Interface substitutions in a nanobody against Halomonas signal peptidase I

Target, signal peptidase I from Halomonas: MNRVTAFLKARKAFFVKAVLALAVMTSGGSYLIDRFTFGADTARNRCLADYRTFLVDHHEHDVARDDLVAFHAQGIEPIFENGTLIAKYVRGVPGDVVEITQDHDVVINGKVIESGLSYAYGVNLDPQDLIGRMVIPEGEFWVMGDTDHSFDSRYWGTITHEQISGKAHGLF

Starting binder, a nanobody: QVQLQESGGGLVQAGGSLRLSCVASGRTLIVSRMVWFRQAPGKERKFVAAIAVGGTDYAESVKGRFTISRDNAKNTVHLQMNSLKPEDTAVYYCHSKLPLQEPEYWGKGTQVTVSS

The predicted pose of the binder on its target:
């Protein structure tokens, strides 16, 4: 038995325990990194009244009314860089009737959810082009922030279930 | 009134690439759901790709080969078509609709022909 083999035999239990500990830590770390993403709203004018930071759980996709959901921005530069993680509240679910009225109220199933279309001027839209109603299709959700500065479904309509990366949880 | 104008079509050999453009006038595209459809002779119009806020969507037959994108400064939507096949031969139409409005807007179409 050479000196290397004798060393390894003398410390066999330590090396076995070390390999197992590393495997557990690596597997646990990989699981957490794959499941969770931290996001922040760094805009001067916040979209969410209560939160600037949120934790996205990519394993939670059972979306219900009033859930905070996250999705990645696409096609709205320079407002959001492509791939920016956005969090908004679900205010309309499939089957809901959403309407934007002449008074610029957002009405879902007869209830006023929010008022105002102030972001329309920031993107050179006529608010009259945003007025109307729809029944939310299966697999789609109407999403909104809860501030006047939220760029959300009032302007660009629903998002699909596939576009949702996961549910978000506000932190601070 | 919104007007849509497609361009970039043409004749290309199989395996080649084309880039279609759709320019809008009369309204910004940034909030619109923009869709490319195609129609082969004697066939119904079929969905190809869409771009909206929060994501893109593709027909299964074009996934991985076609890429839709939007340039809001130029009020233009693009369709990059790579690895073209003869079955991609069709007239390609650009389509726009605001989320809550009834009117739909269509371009006149641009011909794409892929030869063997």
């Amino acid at each position: 038995m050479n000196r290397v083999t004798a060393f390894l035999k003398a410390r066999k239990a330590f090396f076995v325990k070390a390999v197992l500990a590393l495997a557990v830590m690596t597997s646990g770390g990989s699981y957490l990194i794959d499941r969770f993403t931290f996001g922040a709203d760094t805009a001067r004018n916040r979209c969410l009244a209560d939160y600037r930071t949120f934790l996205v759980d990519h394993h939670e996709h059972d979306v219900a009314r009033d859930d905070l959901v996250a999705f990645h921005a696409q096609g709205i530069e320079p407002i959001f860089e492509n791939g920016t993680l956005i969090a908004k509240y679900v205010r309309g679910v499939p089957g809901d009737v959403v309407e934007i009225t002449q008074d610029h109220d957002v009405v879902i199933n007869g209830k006023v959810i929010e008022s105002g279309l102030s972001y329309a001027y920031g993107v050179n839209l006529d608010p009259q082009d945003l007025i109307g109603r729809m029944v939310i299709p299966e697999g789609e959700f109407w999403v909104m922030g809860d501030t006047d500065h939220s760029f959300d479904s009032r302007y660009w309509g629903t998002i699909t279930h596939e576009q949702i990366s996961g549910k978000a949880h506000g932190l601070f | 009134q919104v007007q849509l104008q497609e361009s970039g079509g043409g004749l290309v050999q199989a395996g080649g690439s084309l880039r279609l453009s759709c320019v809008a006038s009369g309204r910004t595209l940034i909030v619109s759901r923009m869709v490319w459809f195609r129609q082969a002779p004697g066939k119904e119009r079929k969905f190809v790709a869409a771009i909206a806020v929060g994501g893109t969507d593709y027909a299964e037959s074009v996934k991985g080969r076609f890429t839709i994108s939007r340039d809001n400064a130029k009020n233009t939507v693009h369709l990059q078509m790579n690895s073209l096949k003869p079955e991609d031969t069709a007239v390609y139409y650009c389509h726009s609709k605001l989320p809550l409005q009834e009117p739909e807007y269509w371009g006149k179409g641009t011909q794409v022909t892929v030869s063997s």

The site comprised target loops and neighbouring helices and strands. The binder's CDR1 lay against target Ile76, Ile79, Leu125, Phe151, Tyr155 and Trp156, while CDR2 met target Gln74, Ile76, Trp156 and Gln163. CDR3 reached target Asp129 and a patch around Met134 and Trp142. Both structures and binding outcomes were computational predictions, with no experimental measurements behind them. Residues were numbered sequentially along each chain, not by an antibody scheme, and all substitutions were in the binder.

Mutant 1. The substitutions were isoleucine 30 to methionine, valine 53 to isoleucine, glycine 54 to glutamine and glutamine 101 to lysine. Ile30 had touched target Ile76 and Ile79, and Val53 target Ile76 and Trp156. Gly54 had hydrogen-bonded to target Gln163, and Gln101 to the target backbone at Asp129 and Ile131. Once these were made, the predicted interaction was strengthened, and the mutant replaced the start as the running best. Met30 additionally reached target Phe151, Gln54 bonded to the backbone of target Thr158, and binder Arg27 gained a salt bridge with target Asp129. Longer side chains probably helped, though none was tested alone.

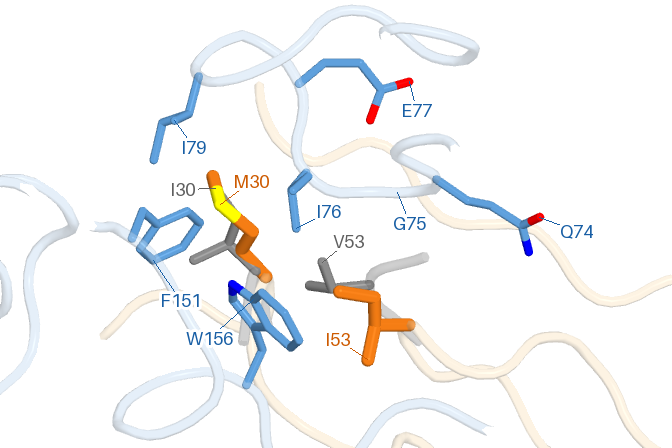
Isoleucine 30 to methionine and valine 53 to isoleucine, with old side chains gray, new ones orange, and target residues including Ile76, Phe151 and Trp156 blue. Here and below, any dashes link polar atoms that lie close in one sampled model; the text goes by what most predictions agree on, which may be fewer bonds.

Mutant 2. This combined arginine 27 to lysine, valine 31 to tyrosine, isoleucine 53 to valine and lysine 101 to leucine. Arg27 had paired with target Asp126 and Asp129, and Val31 had nestled among target Leu125, Phe151, Tyr155 and Trp156. Our model estimated that the set diminished binding, and it was dropped. Lys27 made neither salt bridge, Tyr31 lacked contact with target Tyr155 and Trp156, and binder Met30 left its hydrophobic partners. The bulky tyrosine may have displaced CDR1.

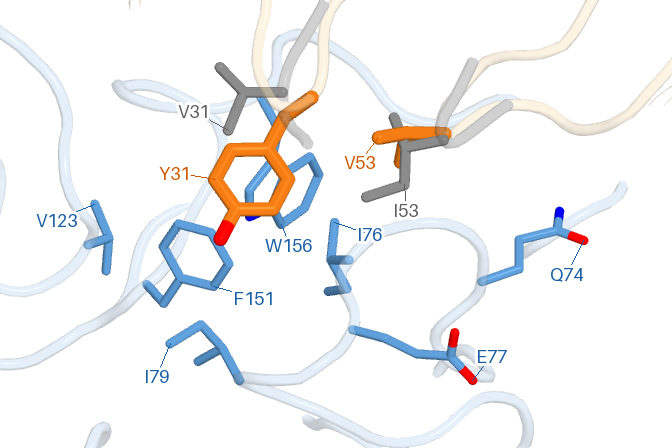
Valine 31 to tyrosine and isoleucine 53 to valine, near target Ile76, Phe151 and Trp156.

Mutant 3. The changes were methionine 30 to isoleucine, valine 31 to leucine, alanine 52 to threonine and glutamine 54 to valine. Met30 and Val31 had shared target Phe151, Gln54 had bonded to target Thr158, and Ala52 had lacked a regular partner. Predicted affinity afterwards stood far below that of the running best. No reliable complex emerged, leaving the cause unresolved.

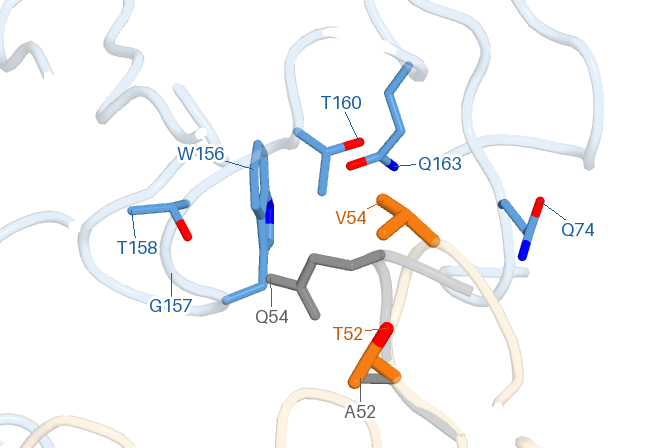
Glutamine 54 to valine and alanine 52 to threonine, overlaid on the earlier pose near target Gln74, Thr158 and Thr160.

Mutant 4. Serine 32 to aspartate, proline 103 to aspartate and glutamate 104 to aspartate altered residues without persistent target contacts. Swapping these in was predicted to give a stronger binder, which became the running best. The aspartates also stayed clear of the target, although binder Lys101 gained a hydrogen bond to the backbone of target Ile131. Direct contacts did not explain the gain; loop shape or overall charge may have contributed.

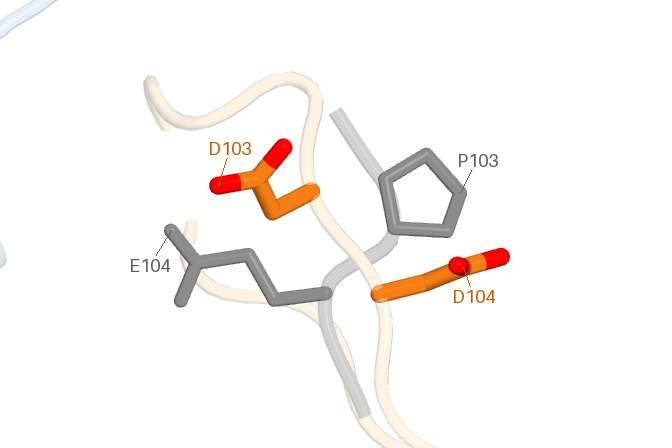
Glutamate 104 to aspartate and proline 103 to aspartate, with no target residue near enough to draw.

Mutant 5. Leucine 29 to phenylalanine and alanine 52 to aspartate likewise replaced residues with no lasting target partner. The prediction for this pair: a better binder, carried forward as the running best. Phe29 remained unengaged and Asp52 only grazed target Gln74. However, binder Thr28 gained a backbone hydrogen bond with target Asn124, and binder Gln54 added bonds to target Glu140 and Thr158, while binder Lys101 lost its bonds to the target backbone. The benefit appeared indirect, perhaps through repositioned loops.

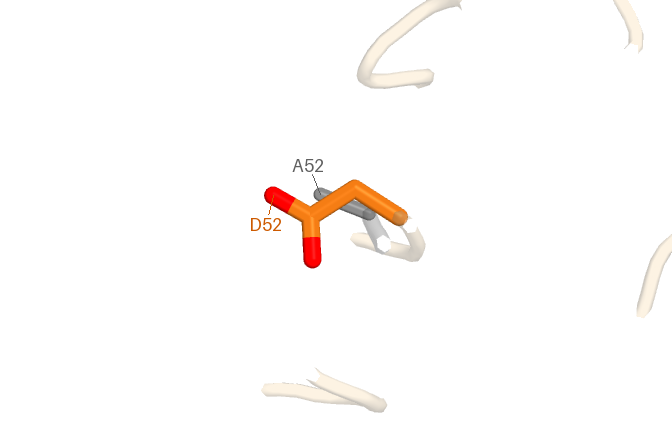
Alanine 52 to aspartate, with no target residue within drawing range.

Mutant 6. Isoleucine 53 to phenylalanine accompanied lysine 101 to arginine. Ile53 had rested on target Ile76 and Trp156, and Lys101 had formed a salt bridge with target Asp129. On balance, this mutant was predicted to bind about as well as the running best, which was retained. Phe53 additionally reached target Phe71 and Ile159, while Arg101 traded the salt bridge for a bond to the backbone of target Gln128. Binder Val31 lost target Leu125, so gains and losses may have cancelled.

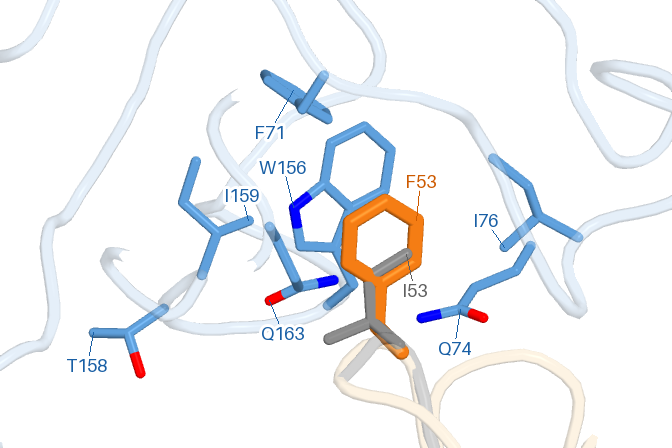
Isoleucine 53 to phenylalanine, among target Phe71, Ile76, Trp156 and Ile159.

Mutant 7. This carried arginine 27 to leucine, aspartate 52 to serine and leucine 98 to glycine. Arg27 and Leu98 had both engaged target Asp129, and Asp52 had brushed target Gln74. With these substitutions made, the modelled interaction was severely undermined. The binder could not be placed reliably, but losing both the positive charge and the leucine beside target Asp129 was a plausible cause.

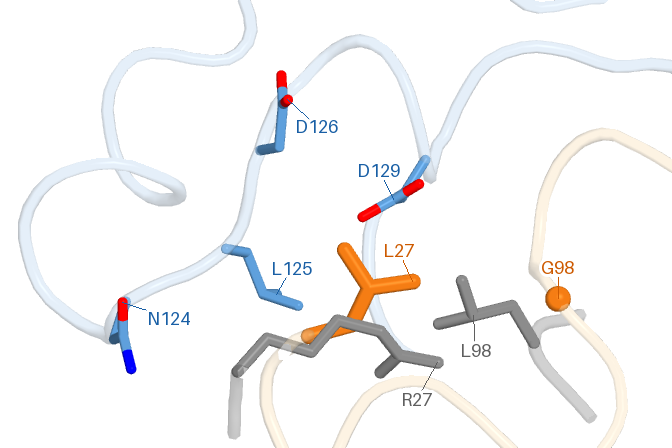
Arginine 27 to leucine and leucine 98 to glycine, overlaid on the earlier pose near target Asp126 and Asp129.

Mutant 8. Glycine 55 to isoleucine was paired with proline 99 to methionine. Gly55 had skimmed target Gln74, and Pro99 had lain against target Trp156 and Gly157. Our model estimated that the pair greatly diminished binding. It gave no dependable arrangement to inspect. Because glycine permits unusual turns and proline stiffens the backbone, either substitution could have distorted its loop.

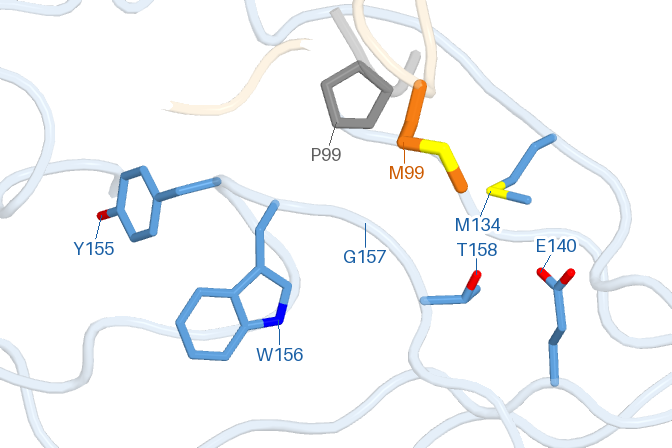
Proline 99 to methionine, near target Trp156 and Gly157.

Mutant 9. The substitutions were arginine 27 to glutamine, glycine 55 to serine, leucine 98 to isoleucine and lysine 101 to methionine. Arg27, Leu98 and Lys101 had converged on target Asp129, while Gly55 had bordered target Gln74. Computed affinity stood far below that of the running best. The binding geometry was uncertain, but neutralizing the basic partners of target Asp129 probably contributed.

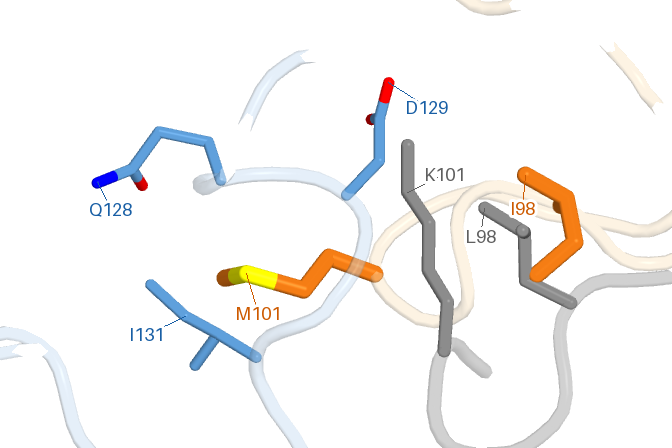
Lysine 101 to methionine and leucine 98 to isoleucine, overlaid on the earlier pose near target Gln128, Asp129 and Ile131.

Mutant 10. Isoleucine 53 to threonine came with leucine 98 to arginine. Ile53 had touched target Ile76 and Trp156, and Leu98 target Asp129. Swapping in this pair was expected to leave a much weaker binder. Arg98 formed a salt bridge with target Asp129, but Thr53 lost target Ile76 and binder Met30 lost target Phe151. New polar contacts apparently could not compensate for poorer hydrophobic packing.

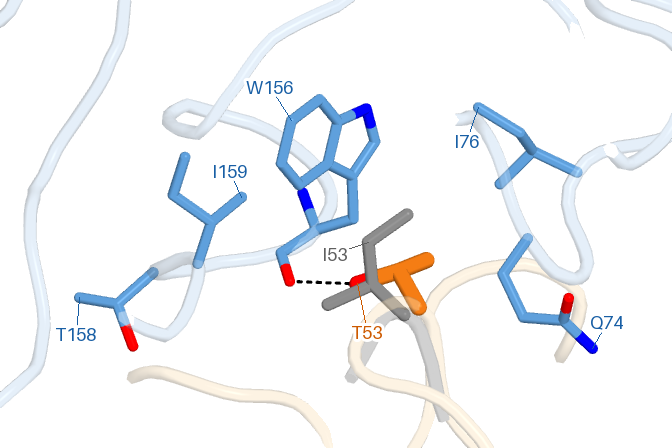
Isoleucine 53 to threonine, near target Gln74, Ile76 and Trp156.

Mutant 11. This combined methionine 30 to isoleucine with glutamine 54 to leucine. Met30 had touched target Ile76, Ile79 and Phe151, and Gln54 had hydrogen-bonded to target Gln74, Glu140 and Thr158. The computed result: a far worse binder. Ile30 made only glancing contacts, and Leu54 lay against target Phe71, Ile159 and Gln163 without those bonds. Shorter reach at position 30 and the missing amide at 54 could both have mattered.

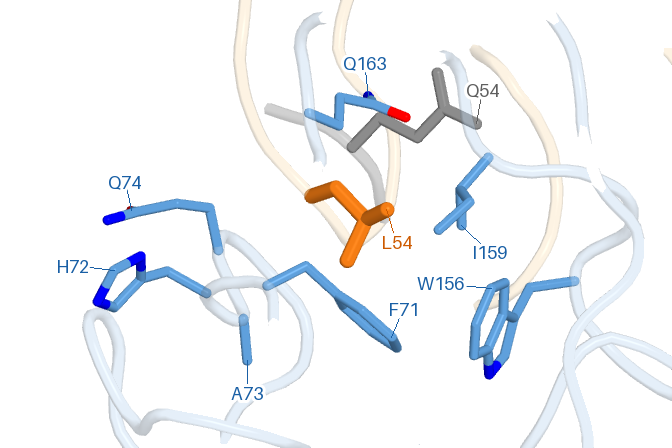
Glutamine 54 to leucine, with the old binder overlaid on the new pose near target Phe71, Ile159 and Gln163.

Mutant 12. Threonine 28 to isoleucine accompanied glycine 55 to isoleucine. Thr28 had shared a backbone hydrogen bond with target Asn124 and touched target Leu125; Gly55 had grazed target Gln74. Overall, this mutant was predicted to bind far worse. Ile28 kept both neighbours but lost the bond, Ile55 brushed target Gln163, and binder Gln54 lost its bond to target Glu140. The added bulk may have shifted both loops.

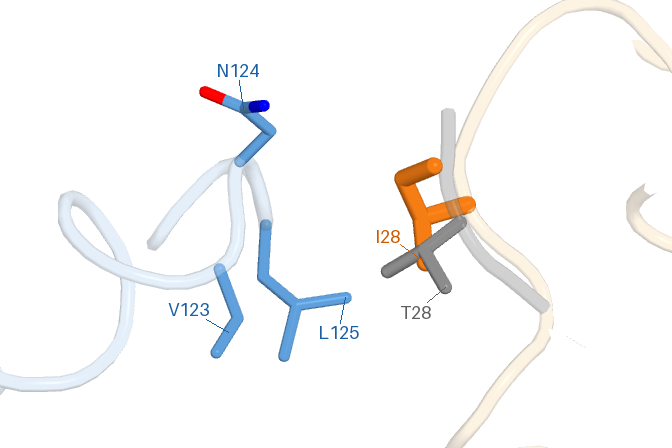
Threonine 28 to isoleucine, near target Val123, Asn124 and Leu125.

Mutant 13. The changes were glycine 55 to tyrosine and leucine 100 to phenylalanine. Gly55 had bordered target Gln74, while binder Leu100 had sat among target Ile100, Gly132, Arg133, Met134 and Trp142. Once both were made, the predicted interaction was sharply weakened. Phe100 kept the same partners, but binder Ile53 lost its backbone hydrogen bonds and binder Gln54 its bond to target Glu140. This suggested that Tyr55 disturbed CDR2, although Phe100 could not be cleared.

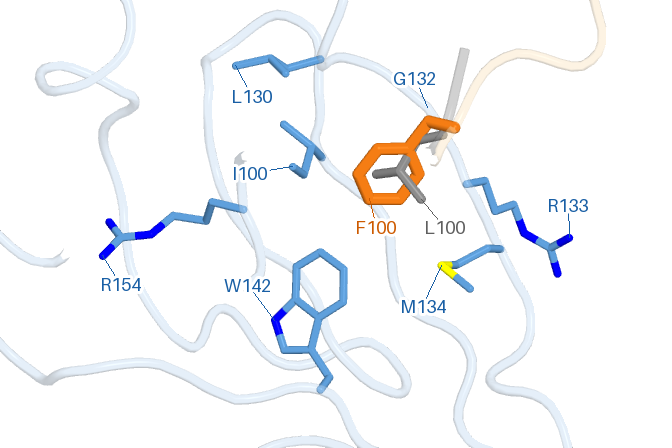
Leucine 100 to phenylalanine, among target Ile100, Met134 and Trp142.

Mutant 14. This carried isoleucine 53 to tyrosine, leucine 100 to valine and lysine 101 to tyrosine. The old residues had engaged the target around Trp156, Met134 and Asp129, respectively. Our model estimated that these greatly reduced binding, and produced no trustworthy complex. Since phenylalanine had been accommodated at position 53, ring size there seemed a less likely cause than the added hydroxyl, the shorter Val100 or the lost positive charge.

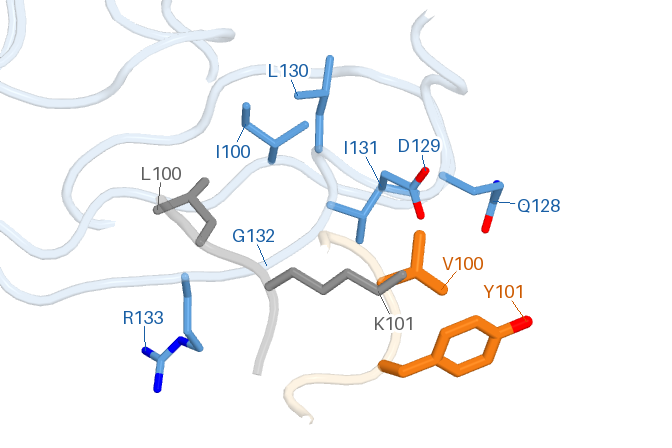
Leucine 100 to valine and lysine 101 to tyrosine, overlaid on the earlier pose near target Ile100, Asp129 and Arg133.

Mutant 15. Glutamine 54 to leucine was paired with proline 99 to glutamate. Gln54 had bonded to target Glu140 and Thr158, and Pro99 had rested on target Trp156 and Gly157. Predicted affinity stood far below that of the running best. New contacts could not be assigned, but leucine's inability to form side-chain hydrogen bonds, or a charge beside the target tryptophan, may have been responsible.

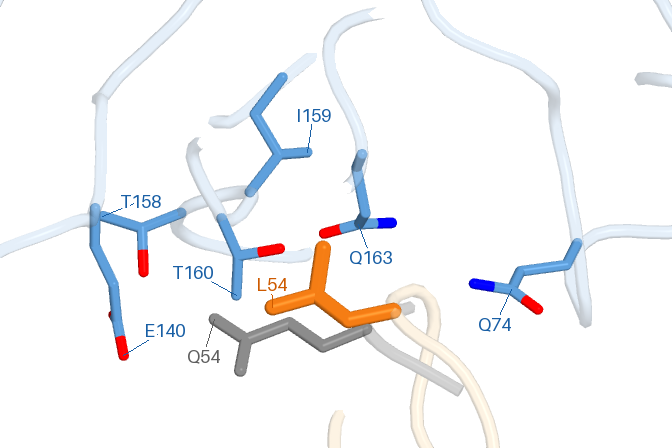
Glutamine 54 to leucine, overlaid on the earlier pose near target Glu140, Thr158 and Thr160.

Mutant 16. The substitutions were threonine 28 to lysine, methionine 30 to lysine, glutamine 54 to threonine and leucine 100 to serine. The old residues had contacted the target around Leu125, Ile79, Thr158 and Trp142, respectively. Swapping these in was predicted to leave a far weaker binder. Its position was poorly defined, though charged or polar groups probably suited the hydrophobic patches badly.

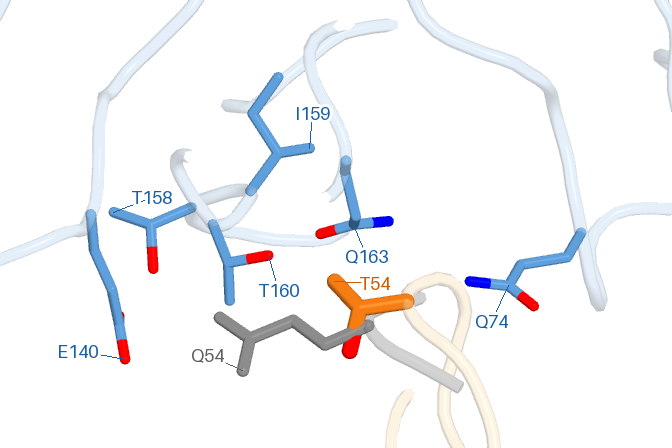
Glutamine 54 to threonine, overlaid on the earlier pose near target Gln74, Glu140 and Thr158.

Mutant 17. This combined methionine 30 to isoleucine, isoleucine 53 to valine and glutamine 54 to glycine, all reversions, with aspartate 57 to serine. Met30 and Ile53 had shared target Ile76, Gln54 had bonded to target Glu140 and Thr158, and Asp57 had lacked a consistent partner. The modelled outcome: a much worse binder. Ile30 missed target Phe151, Gly54 made only faint contacts, and the salt bridges to target Asp129 disappeared. The longer side chains had probably steadied the wider interface.

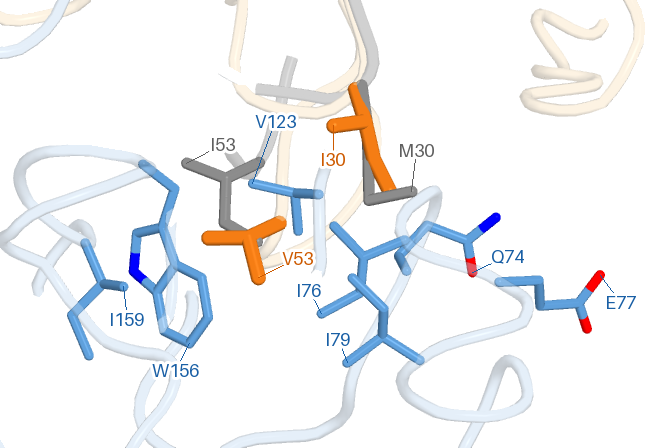
Isoleucine 53 to valine and methionine 30 to isoleucine, near target Ile76, Ile79 and Trp156.

The overall best was mutant 5, which retained the substitutions of mutants 1 and 4. Its interface was modelled with confidence, and it was predicted to bind far better than the start.

Final sequence: QVQLQESGGGLVQAGGSLRLSCVASGRTFMVDRMVWFRQAPGKERKFVAAIDIQGTDYAESVKGRFTISRDNAKNTVHLQMNSLKPEDTAVYYCHSKLPLKEDDYWGKGTQVTVSS

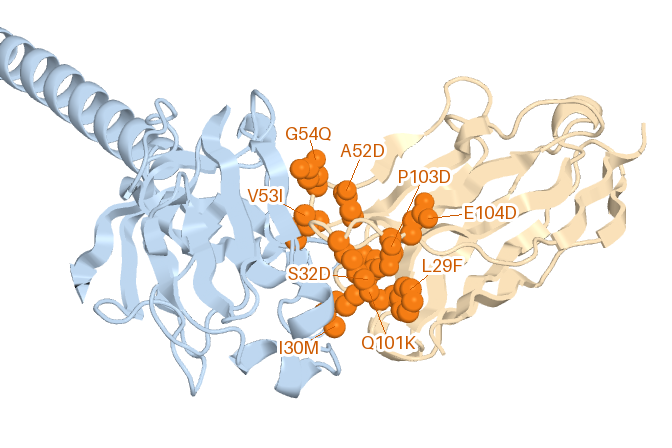
The whole final complex, with the target pale blue, the binder pale orange and side chains differing from the start as orange spheres.

For this target, the predictions favored hydrophobic binder residues over target Ile76, Ile79, Phe151 and Trp156: a long, flexible methionine at 30, a compact valine at 31, and isoleucine or possibly phenylalanine at 53. Binder Pro99 against target Trp156, and binder Leu100 by target Met134 and Trp142, extended this nonpolar contact. Around it, they favored glutamine at 54 for hydrogen bonds to target Glu140 and Thr158, threonine at 28 beside target Asn124, and basic side chains at 27 and 101, with binder Leu98, near target Asp129. Binder Phe29 and the aspartates at 32, 52, 103 and 104 were favored in combination despite little direct contact.

The predictions disfavored mutants that replaced binder Gly55 or Pro99, removed the amide at 54, shortened Met30 or Leu100, put polar groups on the hydrophobic patches, or removed positive charge near target Asp129. Because substitutions always came in groups, these preferences remained inferences about individual positions.